How does a protein grip a surface made largely of loops, where greasy valines, leucines and prolines lie among polar side chains and exposed backbone? That was the problem posed by this site on pseudoazurin, a bacterial copper protein, and the binder was a nanobody.

The target sequence: MKKYLTKTLFLVVCAFSVVSHAAEHTVKMLNSGKNGSMVFEPAVLKVSVGDTVKFEATDGGHNSASIPGLIPAGAKAWQGNLNQDIAVKFDKEGVYVYQCTPHVVLAMVGVVVVGDATNLEEIKQSSAQLQKSFVMNQDRLGTYLATLK

The starting nanobody: QVQLVESGGGLVQAGDSLTLSCAASGRIDGTYPLGWFRQHPGKEREFVASILVRDGYTYYADSVKGRFTISRDDVKNMVYLQMNSLKPEDTAVYYCAAIRWNPGGERLIPTIYWGQGTQVTVSS

Backbone model:
Amino acid sequence: MKKYLTKTLFLVVCAFSVVSHAAEHTVKMLNSGKNGSMVFEPAVLKVSVGDTVKFEATDGGHNSASIPGLIPAGAKAWQGNLNQDIAVKFDKEGVYVYQCTPHVVLAMVGVVVVGDATNLEEIKQSSAQLQKSFVMNQDRLGTYLATLK
Amino acid sequence: QVQLVESGGGLVQAGDSLTLSCAASGRIDGTYPLGWFRQHPGKEREFVASILVRDGYTYYADSVKGRFTISRDDVKNMVYLQMNSLKPEDTAVYYCAAIRWNPGGERLIPTIYWGQGTQVTVSS
């Protein structure tokens, strides 16, 4: 008496959950921080395509706004209000340079890198004129960009 | 065009107070006070204090916090810097500055207007 006692355990291959959810990151807007006066912290932030960055109004008198011509071609610009948090979703790969609008000449700028830094050389060239407008911390943006590959 | 004129500088002794004034005139529409800067002999210009017109937020360099106060009079288009407990290290030419934000055209850079400066000398 031989019976097939092999229970065909259908290994239910897990229903694919290939959806990875986008992460949220925080950047603080500060009067004083690790890199000196009038800073975004972290100053250089690397994120994945589809991630969100929340620019947090930690200290008063600041906003976050993209700098025209210093974001990837076809990327969405943003302009936050003073003293308000703004959350920005990044769907376009590349390097973004942004500012606190009233304090840009004090070198209150930051960098977001979304995926690969595909436009880095263009950003380095295009930001040179902006850096000459800084009345303090003239090397700050160049130092930030030099940390990138 | 915007013209900025500083006044109120002078020679004082350590521990004294001074009030600097900055008068704005000309085509001031779209121009905002940035604040006060100073230049020590042989050094780069450095930030002292800022004020945002609409929100009244002020920010001070660490070296002047608690001693200096920035304020403004919107009716007179004046910005003031009250300097208390002056030290020899505060000796500098003081400049007021204003900014015109102009994102249009081919320019990425705001226009900065500077006054001619007023000398503050603090002796021993």

Numbering runs sequentially along each chain, not by an antibody scheme. Every structure and every shift in binding came from computation, and none was checked by experiment. Each step changed the nanobody and was compared with the reference, the best design up to then.

## Step 1: positions 52 and 109

We began with asparagine in place of CDR2's Leu52, which touched target Gly61, Leu82 and Pro102, and leucine in place of CDR3's Ile109, which touched target Gln129 and Leu130. The pair was predicted to diminish binding sharply. No reliable pose emerged, perhaps because asparagine suited that nonpolar patch poorly.

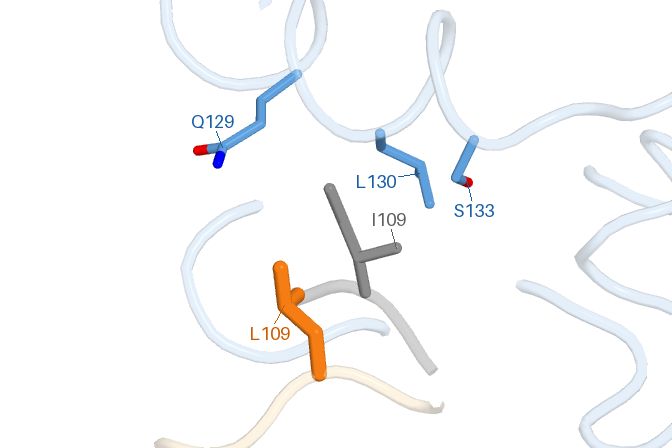
Leucine (new, orange) in place of Ile109 (old, gray), laid onto the earlier pose, with target Gln129, Leu130 and Ser133 (blue). In every panel, a dashed line is a polar contact in that particular model; only those that persist from model to model count as bonds in the text.

## Step 2: positions 50 and 108

Next came leucine in place of CDR2's Ser50, which grazed target His103, and methionine in place of CDR3's Leu108, which rested on target Pro68. Predicted binding diminished. Leu50 only brushed target Leu106, Met108 found no lasting partner, and binder Tyr59 left target Asn31, so the added bulk apparently bought nothing.

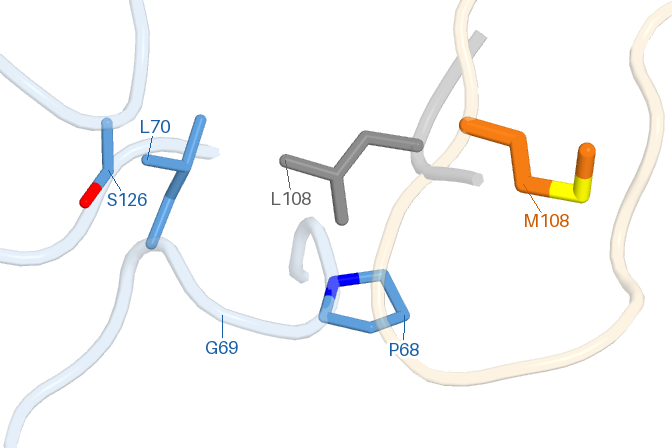
Methionine in place of Leu108, with target Pro68, Gly69, Leu70 and Ser126.

## Step 3: positions 50 and 57

Asparagine in place of Ser50, at the edge of target His103, accompanied threonine in place of CDR2's Tyr57, which lay across target Gly60, Gly61 and Asn83. A steep fall in binding was predicted, and the complex could not be placed with confidence. Glycines leave backbone exposed, and threonine probably could not cover it like a flat ring.

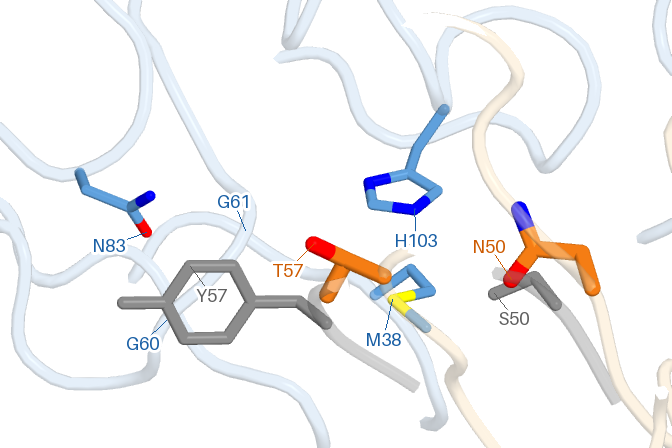
Threonine in place of Tyr57 and asparagine in place of Ser50, with target Met38, Gly60, Gly61, Asn83 and His103.

## Step 4: positions 108 and 109

This step put alanine in place of Leu108, beside target Pro68, and valine in place of Ile109, beside target Gln129 and Leu130. Predicted binding hardly moved, and the reference stayed. Ala108 lost steady contact, Val109 kept only Gln129, and binder Phe37 left target Leu106. Those contacts seemed to be worth little.

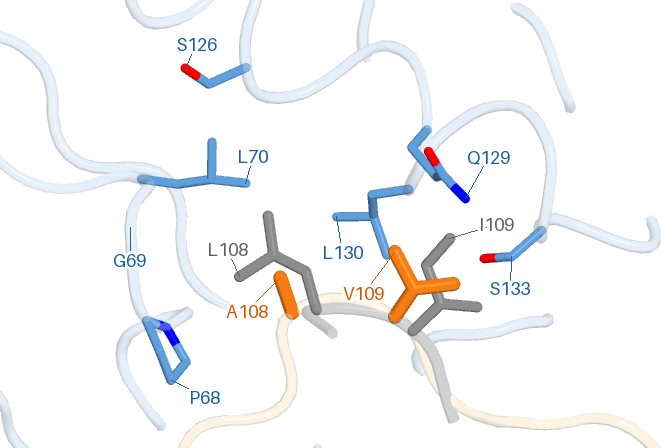
Valine in place of Ile109 and alanine in place of Leu108, with target Pro68, Gln129 and Leu130.

## Step 5: positions 57 and 109

Glutamine went in place of Tyr57, over the target's glycines and Asn83, and threonine in place of Ile109, against target Gln129 and Leu130. This was predicted to diminish binding greatly, leaving no trustworthy pose. Since position 109 had tolerated valine, which is threonine's size, the missing ring was the likelier cause.

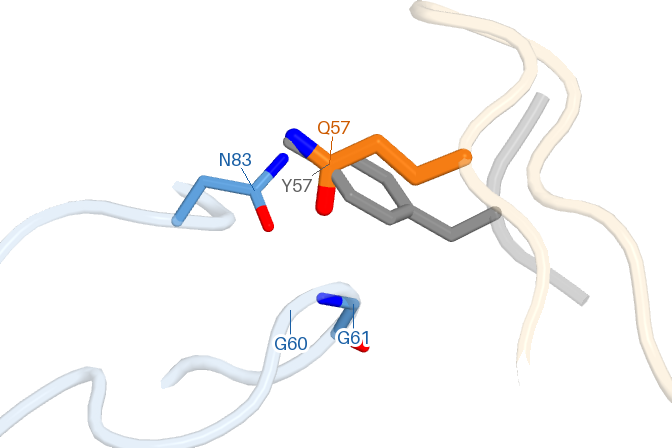
Glutamine in place of Tyr57, with target Gly60, Gly61 and Asn83.

## Step 6: positions 55 and 101

We then had glycine in place of CDR2's Asp55, which skimmed target Leu82 and Asn83, and tyrosine in place of CDR3's Trp101, which touched target Thr101. The pair was predicted to boost binding and became the reference. Gly55 made no steady contact, but Tyr101 hydrogen-bonded to the Thr101 backbone and reached target Pro102 and Val104. Binder Leu52 gained target His103, though contacts with target Leu106 and Leu130 lapsed elsewhere. The smaller ring may have fitted this loop better.

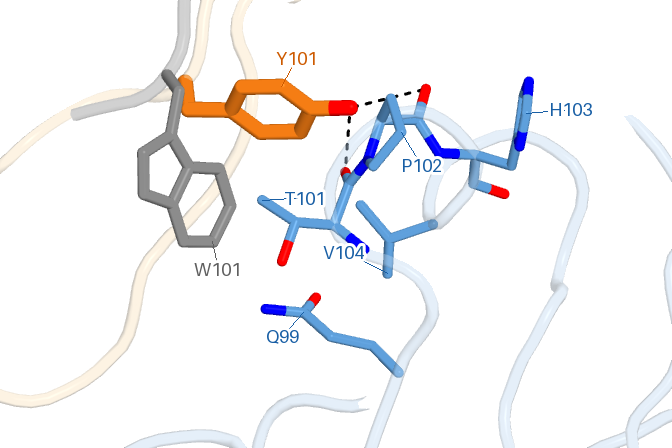
Tyrosine in place of Trp101, with target Thr101, Pro102 and Val104.

## Step 7: positions 52 and 109

Glutamine in place of Leu52, which met target Gly61, Leu82, Pro102 and His103, came with phenylalanine in place of Ile109, next to target Gln129. Binding was predicted to diminish. The pose shifted, and although Gln52 hydrogen-bonded to the Gly61 backbone and Phe109 added target Leu130, Gln52 lost Leu82 and His103, and binder Tyr101 lost target Val104. The new bond apparently could not repay the lost packing.

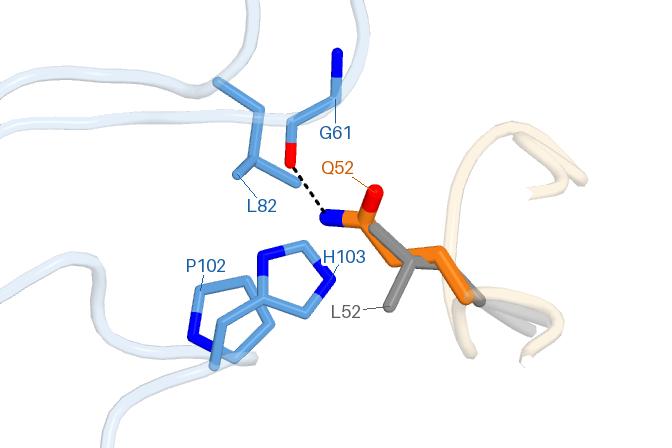
Glutamine in place of Leu52, with target Gly61, Leu82, Pro102 and His103.

## Step 8: positions 52 and 59

Here phenylalanine stood in place of Leu52, in that same hollow, and tryptophan in place of CDR2's Tyr59, which touched target Met38 and hydrogen-bonded to target Ser37 and the Asn31 backbone. Predicted binding diminished heavily. Phe52 held only target Leu82 and Pro102, while Trp59 met Met38 and His103 without the hydrogen bonds. Either ring may have been too large.

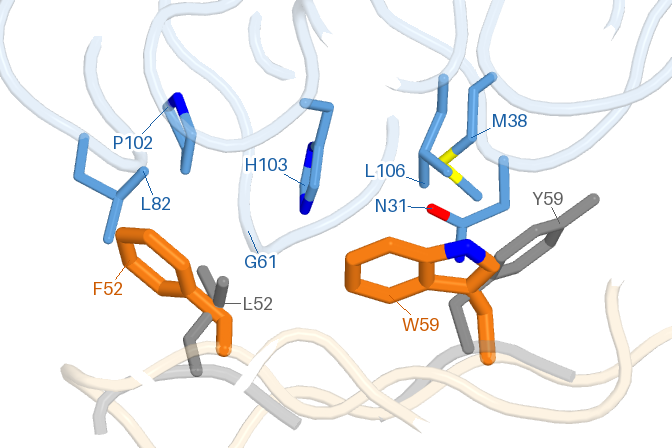
Tryptophan in place of Tyr59 and phenylalanine in place of Leu52, with target Asn31, Met38, Leu82, Pro102 and His103.

## Step 9: positions 57 and 107

Leucine went in place of Tyr57, which covered the target's glycines and hydrogen-bonded to its Asn83, and lysine in place of CDR3's Arg107, which loosely bordered target Pro68, Gln129 and their neighbours. The prediction was greatly diminished binding, with no dependable pose. Lysine kept the charge, so suspicion fell on the loss of tyrosine.

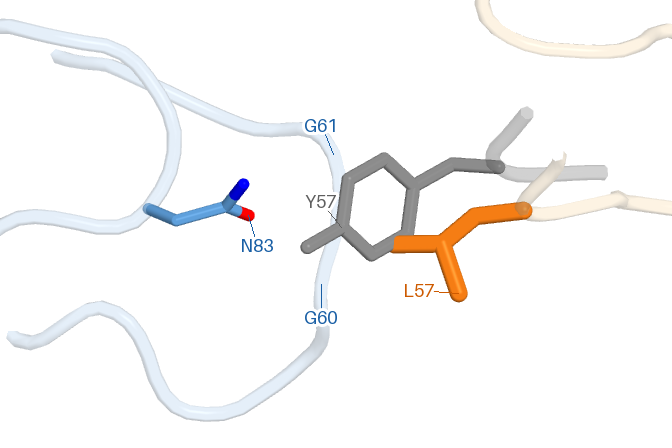
Leucine in place of Tyr57, laid onto the earlier pose, with target Gly60, Gly61 and Asn83.

## Step 10: positions 99 and 108

Within CDR3 came valine in place of Ile99, against target Val105, and tyrosine in place of Leu108, now just brushing target Gln99 and Leu130. Together they were predicted to boost binding, and both were carried forward. Val99 kept Val105, while Tyr108 settled against target Ile67 and Pro68. Aromatic rings stack well on proline, which may explain the gain.

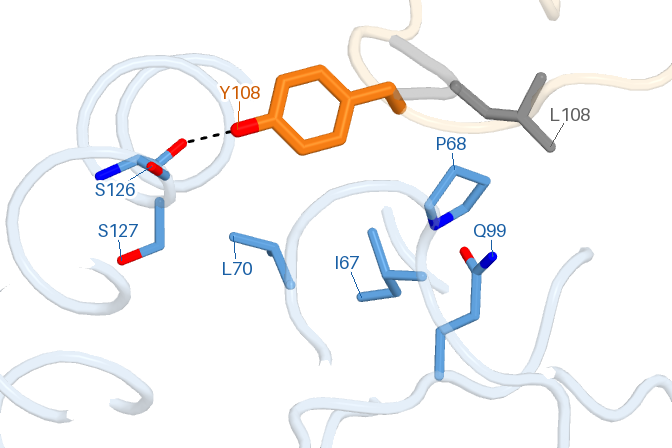
Tyrosine in place of Leu108, with target Ile67 and Pro68.

## Step 11: positions 34 and 108

Tryptophan in place of CDR1's Leu34, which touched target Val105, joined phenylalanine in place of Tyr108, which touched target Ile67 and Pro68. Diminished binding was predicted. Neither new ring held a steady contact, and binder Tyr59 traded target Ser37 for Gly61 and His103. Crowding at 34 or the missing hydroxyl at 108 could have been responsible.

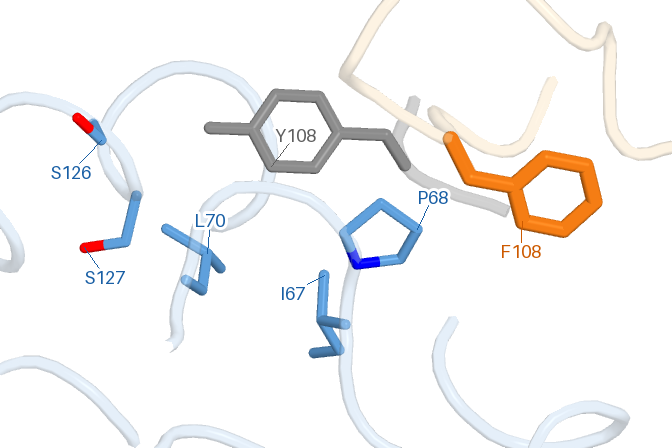
Phenylalanine in place of Tyr108, with target Ile67 and Pro68.

## Step 12: positions 101 and 108

Next was tryptophan in place of Tyr101, then hydrogen-bonded to the target's Pro102 backbone, with alanine in place of Tyr108, against target Ile67 and Pro68. These replacements were predicted to diminish binding. Trp101 touched target Thr101 and Pro102 without that bond, and Ala108 kept only Pro68. At least one tyrosine seemed to matter.

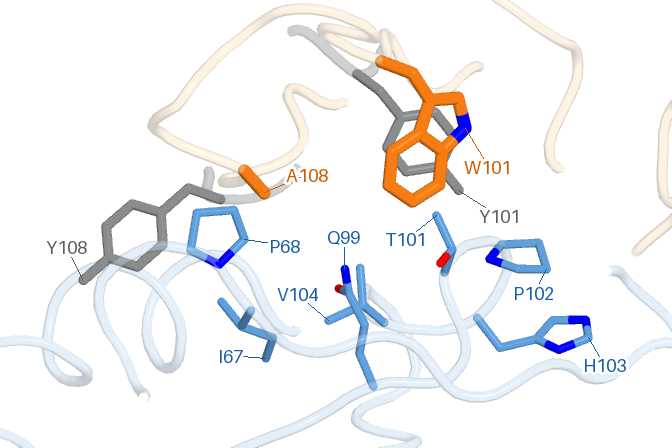
Alanine in place of Tyr108 and tryptophan in place of Tyr101, with target Ile67, Pro68, Thr101 and Pro102.

## Step 13: positions 54 and 109

Glutamate in place of CDR2's Arg54, which grazed target Leu82, was paired with leucine in place of Ile109, against target Gln129 and Leu130. A boost in binding was predicted, making this the reference. Glu54 leaned on Leu82 and Leu109 kept only Gln129, which hardly explained the gain. It did suggest that asparagine, not leucine, had been the trouble in step 1.

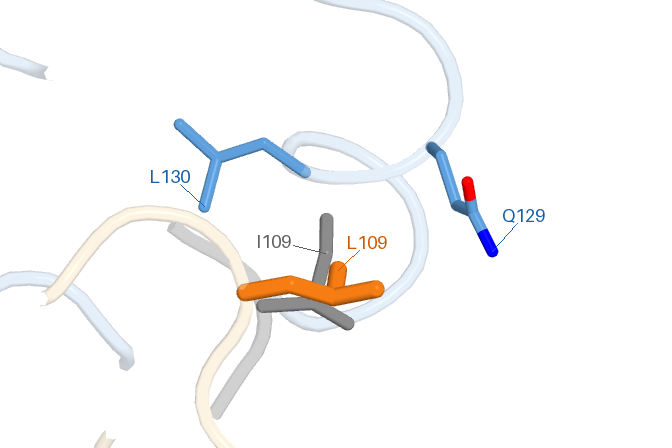
Leucine in place of Ile109, with target Gln129 and Leu130.

## Step 14: positions 52 and 109

We then saw tyrosine in place of Leu52, amid target Gly61, Leu82, Pro102 and His103, and valine in place of Leu109, beside target Gln129. Predicted binding diminished markedly. Val109 kept its partner, but Tyr52 lost Gly61 and His103, as phenylalanine had. This hollow apparently needed leucine's shape as well as its greasiness.

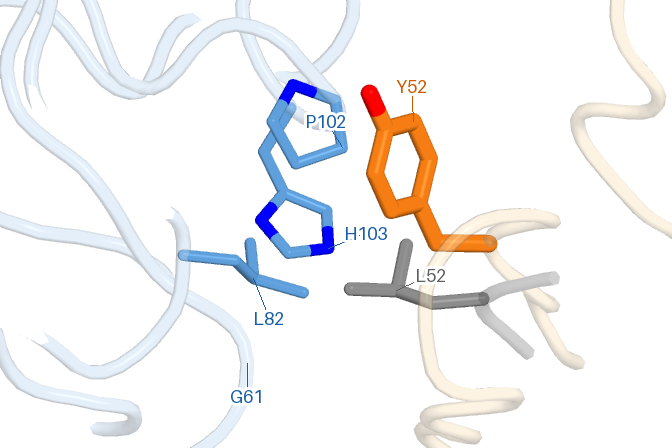
Tyrosine in place of Leu52, with target Gly61, Leu82, Pro102 and His103.

## Step 15: positions 34 and 57

Tyrosine went in place of Leu34, which touched target Val105 and Leu106, and leucine in place of Tyr57, over target Gly60, Gly61 and Asn83. Binding was predicted to diminish severely. Tyr34 had no steady partner and Leu57 retained only Gly60, while other contacts reshuffled. Probably both positions had been given the wrong shape.

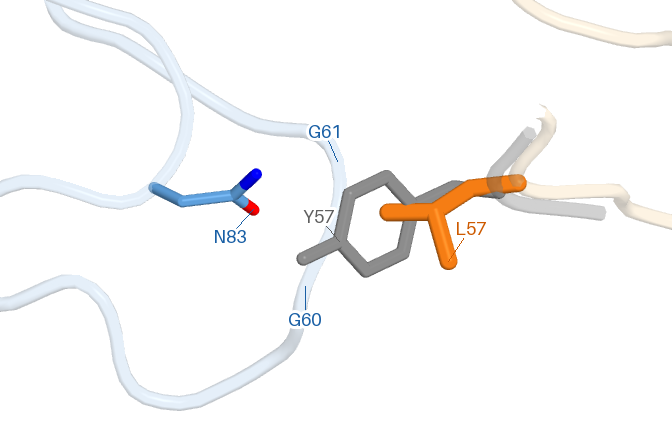
Leucine in place of Tyr57, with target Gly60, Gly61 and Asn83.

## Step 16: positions 106 and 112

In CDR3, isoleucine in place of Glu106, which skimmed target Pro68, accompanied phenylalanine in place of Ile112, which touched target Val105 and Val135. The pair was predicted to diminish binding greatly. Ile106 made no lasting contact, Phe112 added target Ser133, and binder Pro110 lost target Leu130. These small changes did not explain so large a fall.

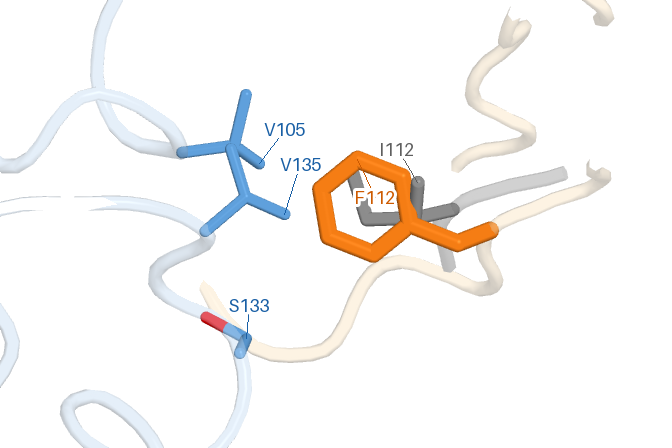
Phenylalanine in place of Ile112, with target Val105, Ser133 and Val135.

## Step 17: positions 101 and 107

Phenylalanine stood in place of Tyr101, which hydrogen-bonded to the backbone of target Thr101 and Pro102, and threonine in place of Arg107, which grazed target Pro68. Predicted binding was essentially unchanged, so the reference stood. Phe101 lost the bonds but touched target Pro102 and Val104, Thr107 had no steady partner, and binder Leu109 gained target Leu130. The ring seemed to matter more than its hydroxyl.

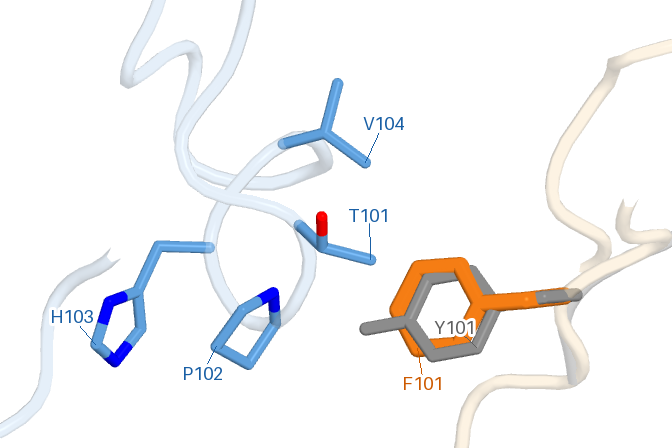
Phenylalanine in place of Tyr101, with target Thr101, Pro102 and Val104.

## What the target asked for

The best design came from step 13 and carried Glu54, Gly55, Val99, Tyr101, Tyr108 and Leu109. It was predicted to bind far better than the start, with a confidently modelled interface.

Its sequence: QVQLVESGGGLVQAGDSLTLSCAASGRIDGTYPLGWFRQHPGKEREFVASILVEGGYTYYADSVKGRFTISRDDVKNMVYLQMNSLKPEDTAVYYCAAVRYNPGGERYLPTIYWGQGTQVTVSS

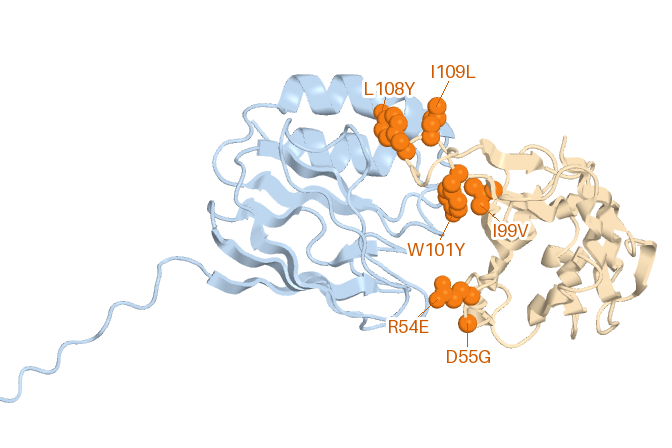
The whole final complex, with the target pale blue, the binder pale orange and side chains that differ from the start as orange spheres.

Replacements always came in pairs, so single-position lessons remained inferences. The predictions favored aliphatic side chains at binder positions 34, 99 and 112 around target Val105, flanked by the unvaried framework residues Phe37, Phe47 and Trp114 on target Leu106, Val135 and Met136. They favored leucine at 52, between target Leu82 and Pro102, and tyrosines at 57, over the glycines and Asn83, at 59, by Asn31 and Met38, and at 108, on Ile67 and Pro68. Position 101 suited tyrosine or phenylalanine against target Pro102, while 109 accepted several aliphatic residues.

The predictions argued against polar or aromatic residues at 52, rings at 34, and any loss of Tyr57, and more tentatively against bulkier residues at 59, 101 and 112.